# Designing an antibody against an immunity protein 35 domain-containing protein

The target is an immunity protein 35 domain-containing protein from Oxalobacteraceae.

Target sequence: MSPINDSSALKLAEAKVRELGAACGDEFEIFGEETQEIEQGWVFFYNSADYVRTRNPLSALAGNGPLLVLRDGRIAVLSTSVSWQEAVIQVPHAETGWVA

Starting antibody Fv, with heavy chain (HC) and light chain (LC) each numbered sequentially: VH: EVQLVESGGGLVQPGGSLRLSCAASGFTFSSHSIHWVRKAPGKGLEWVARILPSSGYTRYADSVKGRFTISADTSKNTAYLQMNSLRAEDTAVYYCSRIDYRLRMTLAYWGQGTLVTVSS VL: DIQMTQSPSSLSASVGDRVTITCRASQDIDDDLAWYQEKPGKAPKLLIYSATSLQSGVPSRFSGSRSGTDFTLTISSLQPEDFATYYCQQTNDFLETFGQGTKVEIK

Backbone model:
Amino acid sequence: MSPINDSSALKLAEAKVRELGAACGDEFEIFGEETQEIEQGWVFFYNSADYVRTRNPLSALAGNGPLLVLRDGRIAVLSTSVSWQEAVIQVPHAETGWVA
Amino acid sequence: EVQLVESGGGLVQPGGSLRLSCAASGFTFSSHSIHWVRKAPGKGLEWVARILPSSGYTRYADSVKGRFTISADTSKNTAYLQMNSLRAEDTAVYYCSRIDYRLRMTLAYWGQGTLVTVSS
Amino acid sequence: DIQMTQSPSSLSASVGDRVTITCRASQDIDDDLAWYQEKPGKAPKLLIYSATSLQSGVPSRFSGSRSGTDFTLTISSLQPEDFATYYCQQTNDFLETFGQGTKVEIK
């Protein structure tokens, strides 16, 4: 299986964010400007749609760990107990056929 | 302001080598993949290669695998395309480009291009 | 592999004409399609992303549309600066294939 590209990673992240929002009865949205590409894939940051659009601090989520989308399409919800940089190290890093 | 500036193009014989540079500014170089796209005379645009500077993760088009190497120097904010075993069909203007994450991962930032001519 | 079939390969038009360019994807690519304008000696310029979204600073006479795997770029009233070559690009997979291009020439 070929690795996914940036657009496919975004769609997977959006689907996950939609699922998380639906579970809470709310609409969540990705901060496009905050996206980080790293060796393992992409880290996506999200919040309530209202917060992303208006920056109203009363709409800000708590406990909304960012999403790591791996280059094979798997998604990990990252812990909020550490920085995202530390959290990505804790995701199992066994790459399967992804090194270019 | 995001800027990408290519250099290093020129005339080279078949079988020869050339190294292109892409000098970047106005963004965090290490965390954004740099892409090379080329346009051959009388042909359309062709994606060539990408690199993530922080990790050295790379991808190549099949047409250049084994002949071209993309690299990056984060201390100089510069990506390179080392082109070996050049063929006449590699003649093109070479652009470096970068995705805009706000535009749903679309290549939105482009340099001016540098011309590579492979001719005996 | 995803193939993009762009048509026509060239067209002749007058200032003020409505111009339509199409791309067909060989498979479903969702809305992962961009349109670029290329002029001689200049870098490609992004016009439309996500099939229908107009890039900032692009005149409103440009528009994009999608019907299934068929994508259309429309210029509602052609201006002198619009004589150029136009490309679609699919971004649904890592190959990011471009169409063959459509050259718009003055009649």

All structures and binding outcomes here are computed predictions, not laboratory measurements.

## Contacts across the heavy and light chains

What happens when HC S55->N and LC D30->V enter the template, the best design so far? HC S55 rests against target E39, and LC D30 forms a salt bridge with target K11.

Prediction: Computed binding drops sharply, and the variant has no reliable placement on the target. Valine cannot pair with lysine's charge, and asparagine needs more room than serine, so either could be responsible.

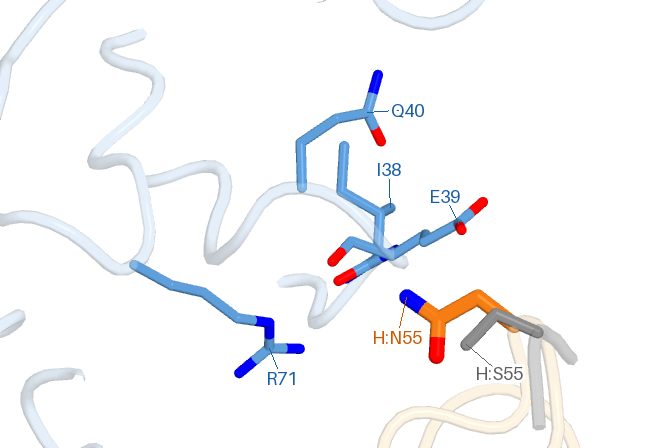
HC S55->N is overlaid on the template pose near target E39, with the old side chain gray, the new one orange and target residues blue. These views use one predicted model apiece and draw its polar contacts as dashes; a bond that most other predictions lack is treated as absent in the text.

How does the template respond to HC S31->E with LC T91->S? HC S31 grazes target Q36 and E37, while LC T91 makes backbone hydrogen bonds with target N5 and S7.

Prediction: The pair is predicted to be advantageous and becomes the template. Both new residues keep the old contacts, which leaves the gain unexplained and neither mutation singled out.

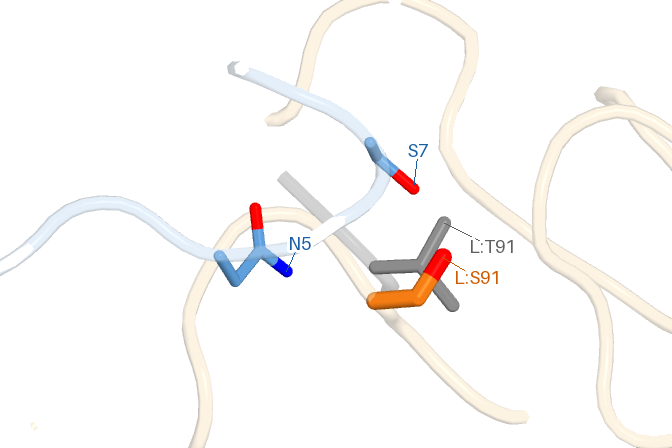
LC T91->S is shown with target N5 and S7.

What follows from HC S33->Y and HC R59->H? HC S33 hydrogen-bonds to target E37, and HC R59 lightly brushes target P3.

Prediction: Predicted affinity decreases greatly, with no dependable bound structure. Tyrosine keeps a hydroxyl but carries it on a long ring, probably a poor fit where serine already reaches target E37. The histidine's share is unknown.

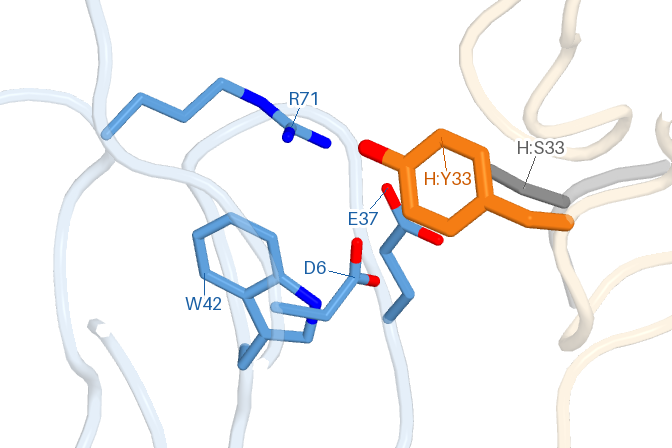
HC S33->Y is overlaid on the template pose near target D6, E37 and W42.

What is the effect of LC D30->A with LC N92->V? LC D30 packs and pairs its charge with target K11, while LC N92 skims target N5, S8 and K11.

Prediction: These mutations are predicted to be very damaging, and the binding arrangement becomes uncertain. Both put nonpolar groups beside a polar patch, a plausible cost that cannot be divided between them.

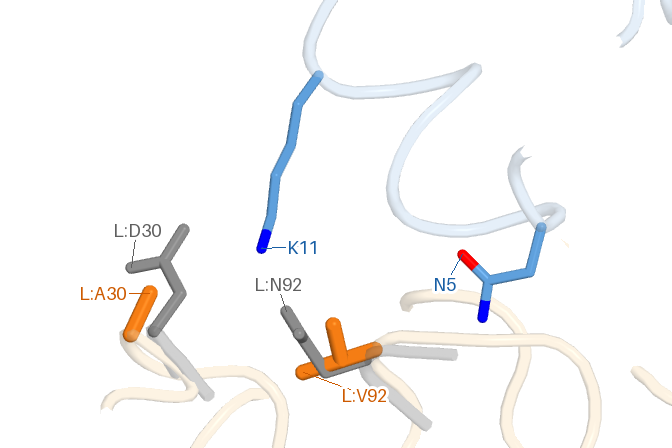
LC D30->A and LC N92->V are overlaid on the template pose beside target N5 and K11.

How do HC Y101->V and LC S91->E fare? HC Y101 lies against target T35, and LC S91 makes backbone hydrogen bonds with target N5 and S7.

Prediction: Computed binding goes far down, and no convincing complex emerges. Valine may be too short to cover target T35, while glutamate brings length and charge to a close backbone contact.

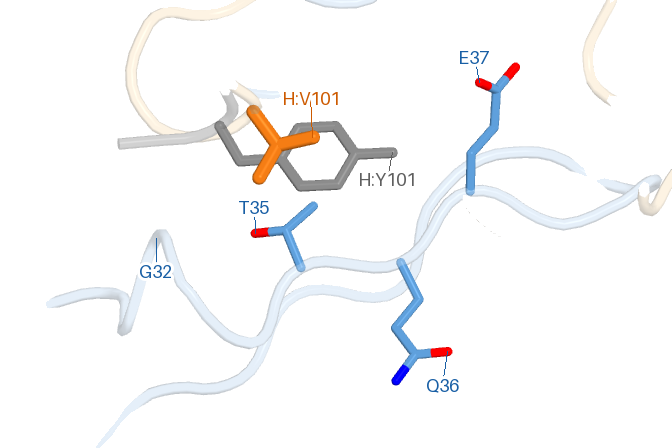
HC Y101->V is overlaid on the template pose near target T35, Q36 and E37.

What if HC S55->N is paired with LC D30->S? The HC serine touches target E39, and the LC aspartate forms its salt bridge with target K11.

Prediction: The variant is predicted to impair binding severely and cannot be placed reliably. A polar but uncharged residue at LC 30 does not rescue the design, although the recurring HC asparagine could itself be the problem.

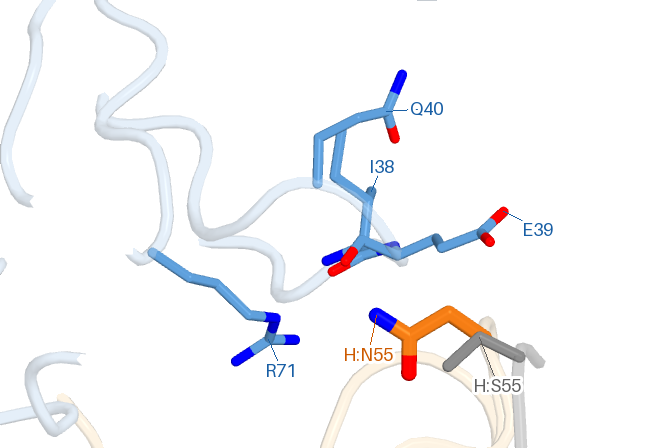
HC S55->N is overlaid on the template pose near target I38, E39 and Q40.

What do HC L52->I and LC S91->P do together? HC L52 nestles against target E37 and I38, and LC S91 has its backbone hydrogen bonds with target N5 and S7.

Prediction: A large decrease in predicted affinity follows, and the pose is unresolved. Proline restricts the backbone and lacks an amide hydrogen, so it may distort the LC loop. Isoleucine branches closer to the backbone than leucine and could also disturb packing.

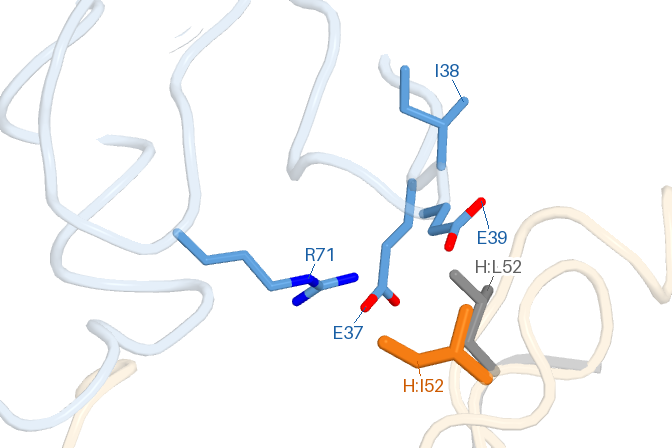
HC L52->I is overlaid on the template pose near target E37 and I38.

## The third loop of each chain

What does HC R102->G do alone? The arginine lies along target E33.

Prediction: This mutation is predicted to be highly damaging, leaving no trustworthy pose. Glycine removes the packing surface and a positive charge near an acidic residue, and it may also loosen the loop. Here the loss belongs to one position.

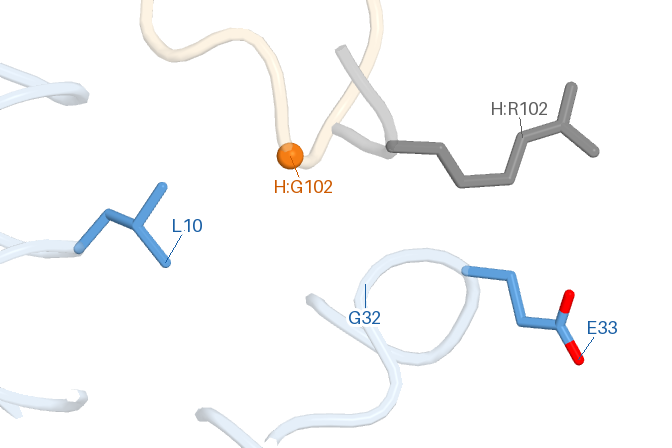
HC R102->G is overlaid on the template pose near target G32 and E33.

What comes of HC Y101->Q with LC D31->E? HC Y101 covers target T35, while LC D31 makes only glancing contact with target K11.

Prediction: Computed binding falls steeply, and the antibody's position is uncertain. Since the LC mutation preserves charge, loss of the HC aromatic ring is the likelier cause. Both tyrosine replacements come with another mutation, however, so this remains an inference.

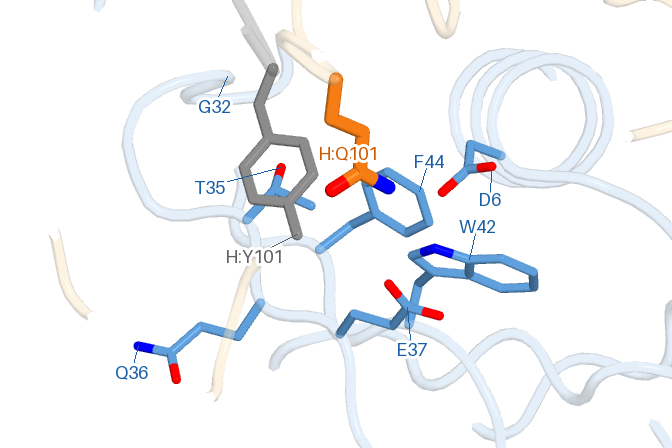
HC Y101->Q is overlaid on the template pose near target T35, Q36 and E37.

How does the design take LC D93->N and LC F94->L? LC D93 makes a backbone hydrogen bond with target N5, and LC F94 just reaches target P3 and N5.

Prediction: Together they are predicted to impair binding greatly, with no settled complex. Asparagine could in principle keep a backbone bond, so the contacts offer little explanation. The lost charge or leucine's shape may matter.

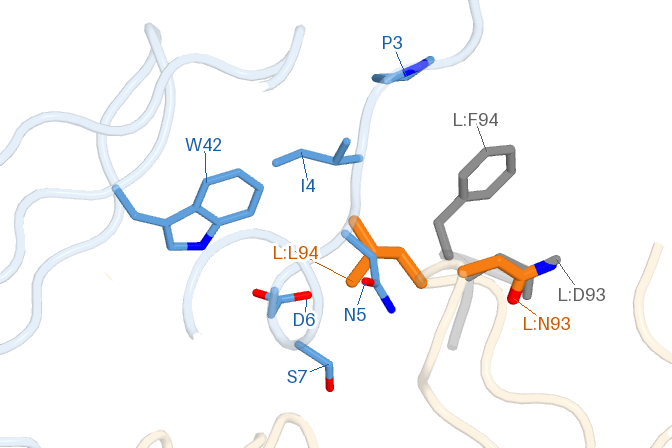
LC D93->N and LC F94->L are overlaid on the template pose near target P3, I4 and N5.

What about LC F94->I by itself? The phenylalanine sits at the fringe of target P3 and N5.

Prediction: Predicted affinity increases, and this variant is the new template. Isoleucine packs against target N5, suggesting that a compact side chain branched near the backbone fits this spot better than a flat ring.

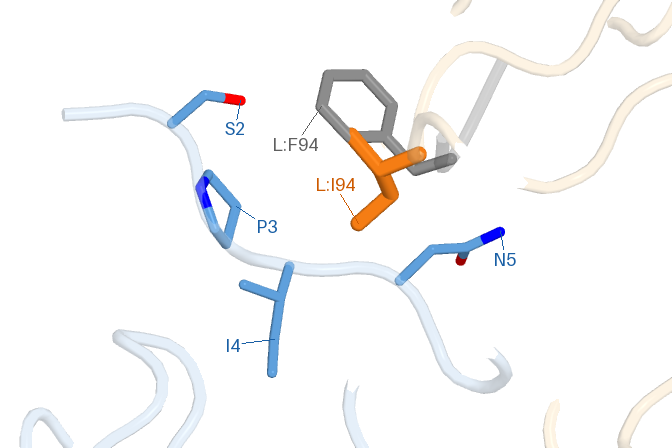
LC F94->I is shown beside target P3, I4 and N5.

## Around the target's N-terminal segment

What results from HC S55->G with HC Y57->F? HC S55 contacts target E39, while HC Y57 leans on target R71 and W98.

Prediction: The pair is predicted to improve binding and is carried into the template. Glycine only grazes target E39, and phenylalanine keeps target R71 while exchanging W98 for P3. Glycine may ease the loop's turn, or the less polar ring may suit proline, but their effects are not separated.

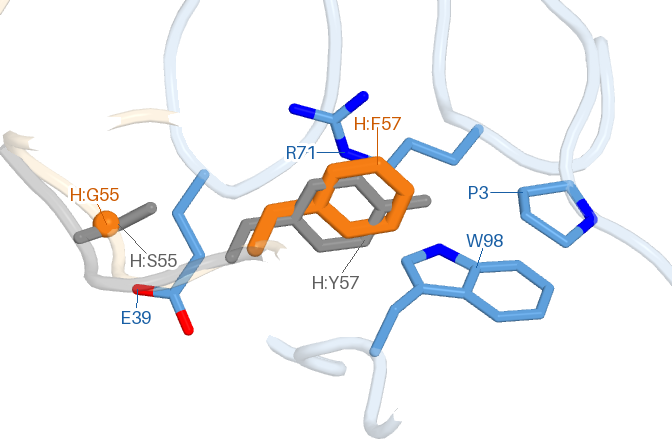
HC S55->G and HC Y57->F are shown with target P3, E39, R71 and W98.

Where do HC R59->Y and LC N92->R lead? HC R59 rests on target P3, and LC N92 lightly touches target N5, S7 and S8.

Prediction: The mutations are predicted to be tolerated, with no clear gain, so the template stays. Tyrosine packs against target P3 and A100. The new arginine makes a backbone hydrogen bond with target S8 but approaches the positive target K11.

Elsewhere, LC D30 loses its salt bridge, and HC R50 and R104 come near the like charges of target R71 and K11, respectively. New contacts may offset these costs, and the LC D30 bridge appears dispensable in this setting.

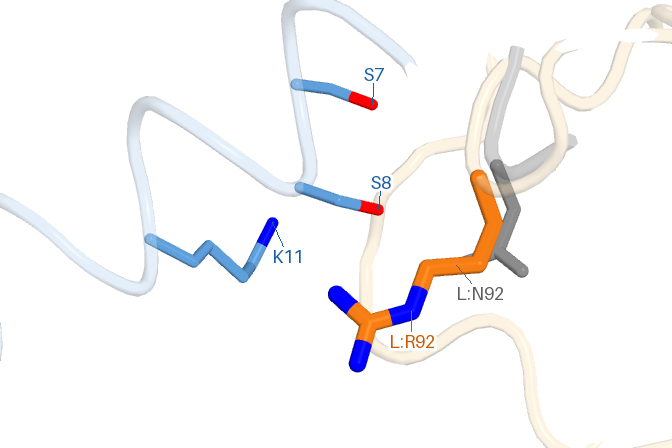
LC N92->R is shown with target S7, S8 and K11.

How does HC R102->Y combine with LC N92->M? HC R102 packs along target E33, and LC N92 brushes target N5, S7 and S8.

Prediction: Computed binding goes down heavily, without a credible pose. As with glycine, losing the HC arginine is a likely cause, which would mean bulk alone cannot replace it. The methionine may also contribute.

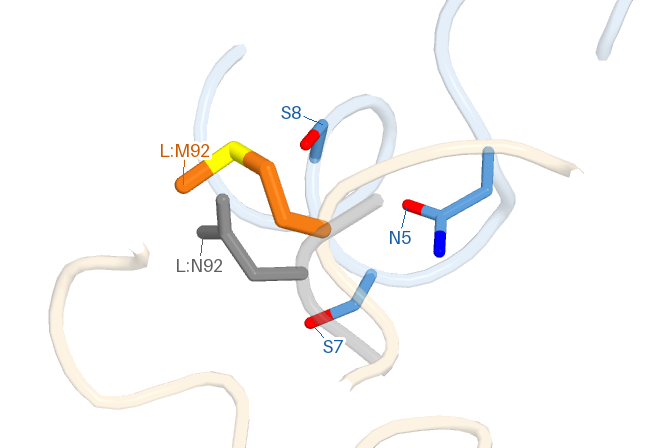
LC N92->M is shown with target N5, S7 and S8.

What does HC R59->L change? The arginine's contact is with target P3.

Prediction: Predicted affinity is essentially unchanged, and the template is kept. Leucine makes no lasting target contact, while LC I94 gains packing against target I4. The arginine's contact therefore seems to contribute little, or to be easily compensated.

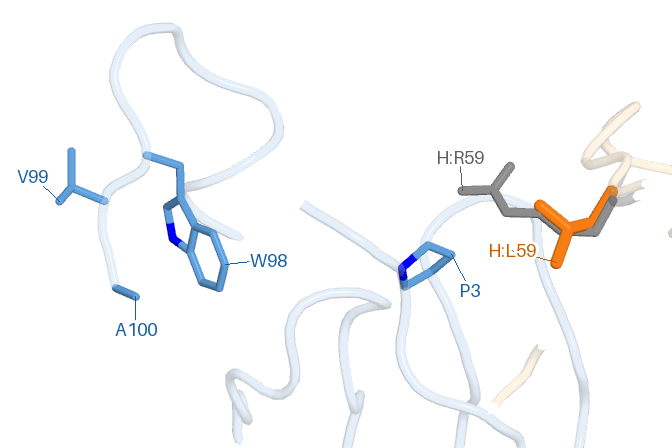
HC R59->L is shown with target P3, W98, V99 and A100.

What is the result of LC D93->L? The aspartate residue makes a backbone hydrogen bond with target N5.

Prediction: The mutation is predicted to be strongly damaging. Leucine still bonds to target N5, backbone to backbone, and adds a backbone hydrogen bond with target S8. HC R59 also gains a bond to the backbone of target P3.

However, HC R50 loses its hydrogen bond to target N5, and LC D32 and S91 lose theirs to target S7. HC R50 and R104 again approach like charges. The aspartate probably helps organize this polar network, which would also fit the asparagine variant's result.

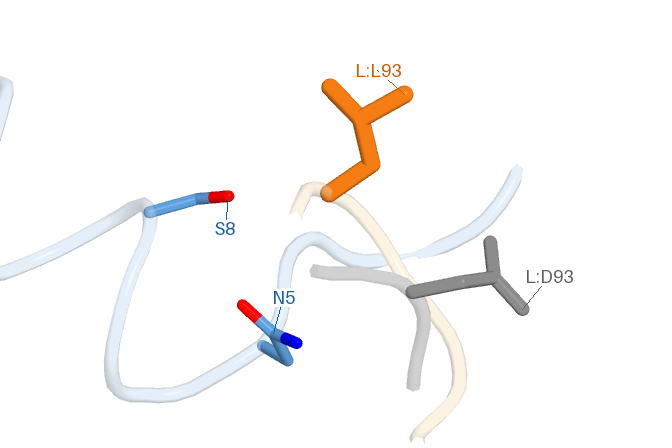
LC D93->L is shown with target N5 and S8.

## The complete interface

The best design carries HC S31->E, S55->G and Y57->F with LC T91->S and F94->I. Its predicted binding is far better than the starting antibody's, and its interface is modelled with confidence.

Final sequence: VH: EVQLVESGGGLVQPGGSLRLSCAASGFTFSEHSIHWVRKAPGKGLEWVARILPSGGFTRYADSVKGRFTISADTSKNTAYLQMNSLRAEDTAVYYCSRIDYRLRMTLAYWGQGTLVTVSS VL: DIQMTQSPSSLSASVGDRVTITCRASQDIDDDLAWYQEKPGKAPKLLIYSATSLQSGVPSRFSGSRSGTDFTLTISSLQPEDFATYYCQQSNDILETFGQGTKVEIK

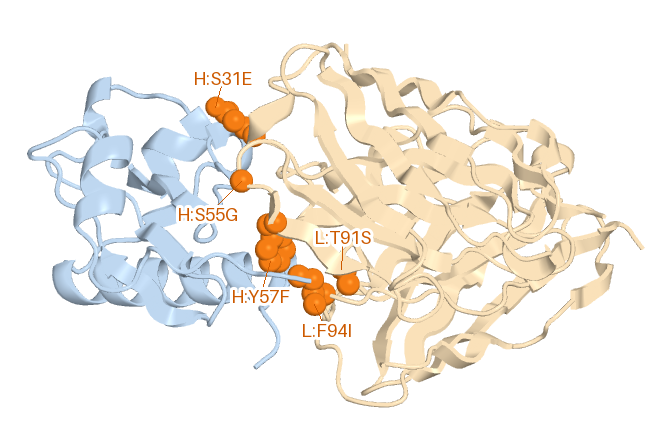
The final complex shows the target in pale blue, the antibody in pale orange and the mutated side chains as orange spheres.

## What the target wants from a binder

The predictions favor complementary charges. HC R50 pairs with target D6 and E37, HC R104 with target E14, and LC D30, D31 and D32 with target K11. HC L52, I99 and M105 supply hydrophobic packing. These roles rest on modelled contacts, since none of these positions is mutated alone.

The clearest preferences are arginine at HC 102 against target E33, aspartate at LC 93 beside target N5, and isoleucine at LC 94 against target P3 and N5. Paired mutations give weaker support for small residues at HC 33, HC 55 and LC 91, and aromatic rings at HC 57 and HC 101. HC 59 tolerates varied side chains.

The predictions argue against stripping HC 102 of its side chain or making LC 93 hydrophobic and, less certainly, against neutralizing LC 30 or placing glutamate or proline at LC 91. Overall, they favor modest changes in shape that preserve the hydrogen bonds around target N5 and S7.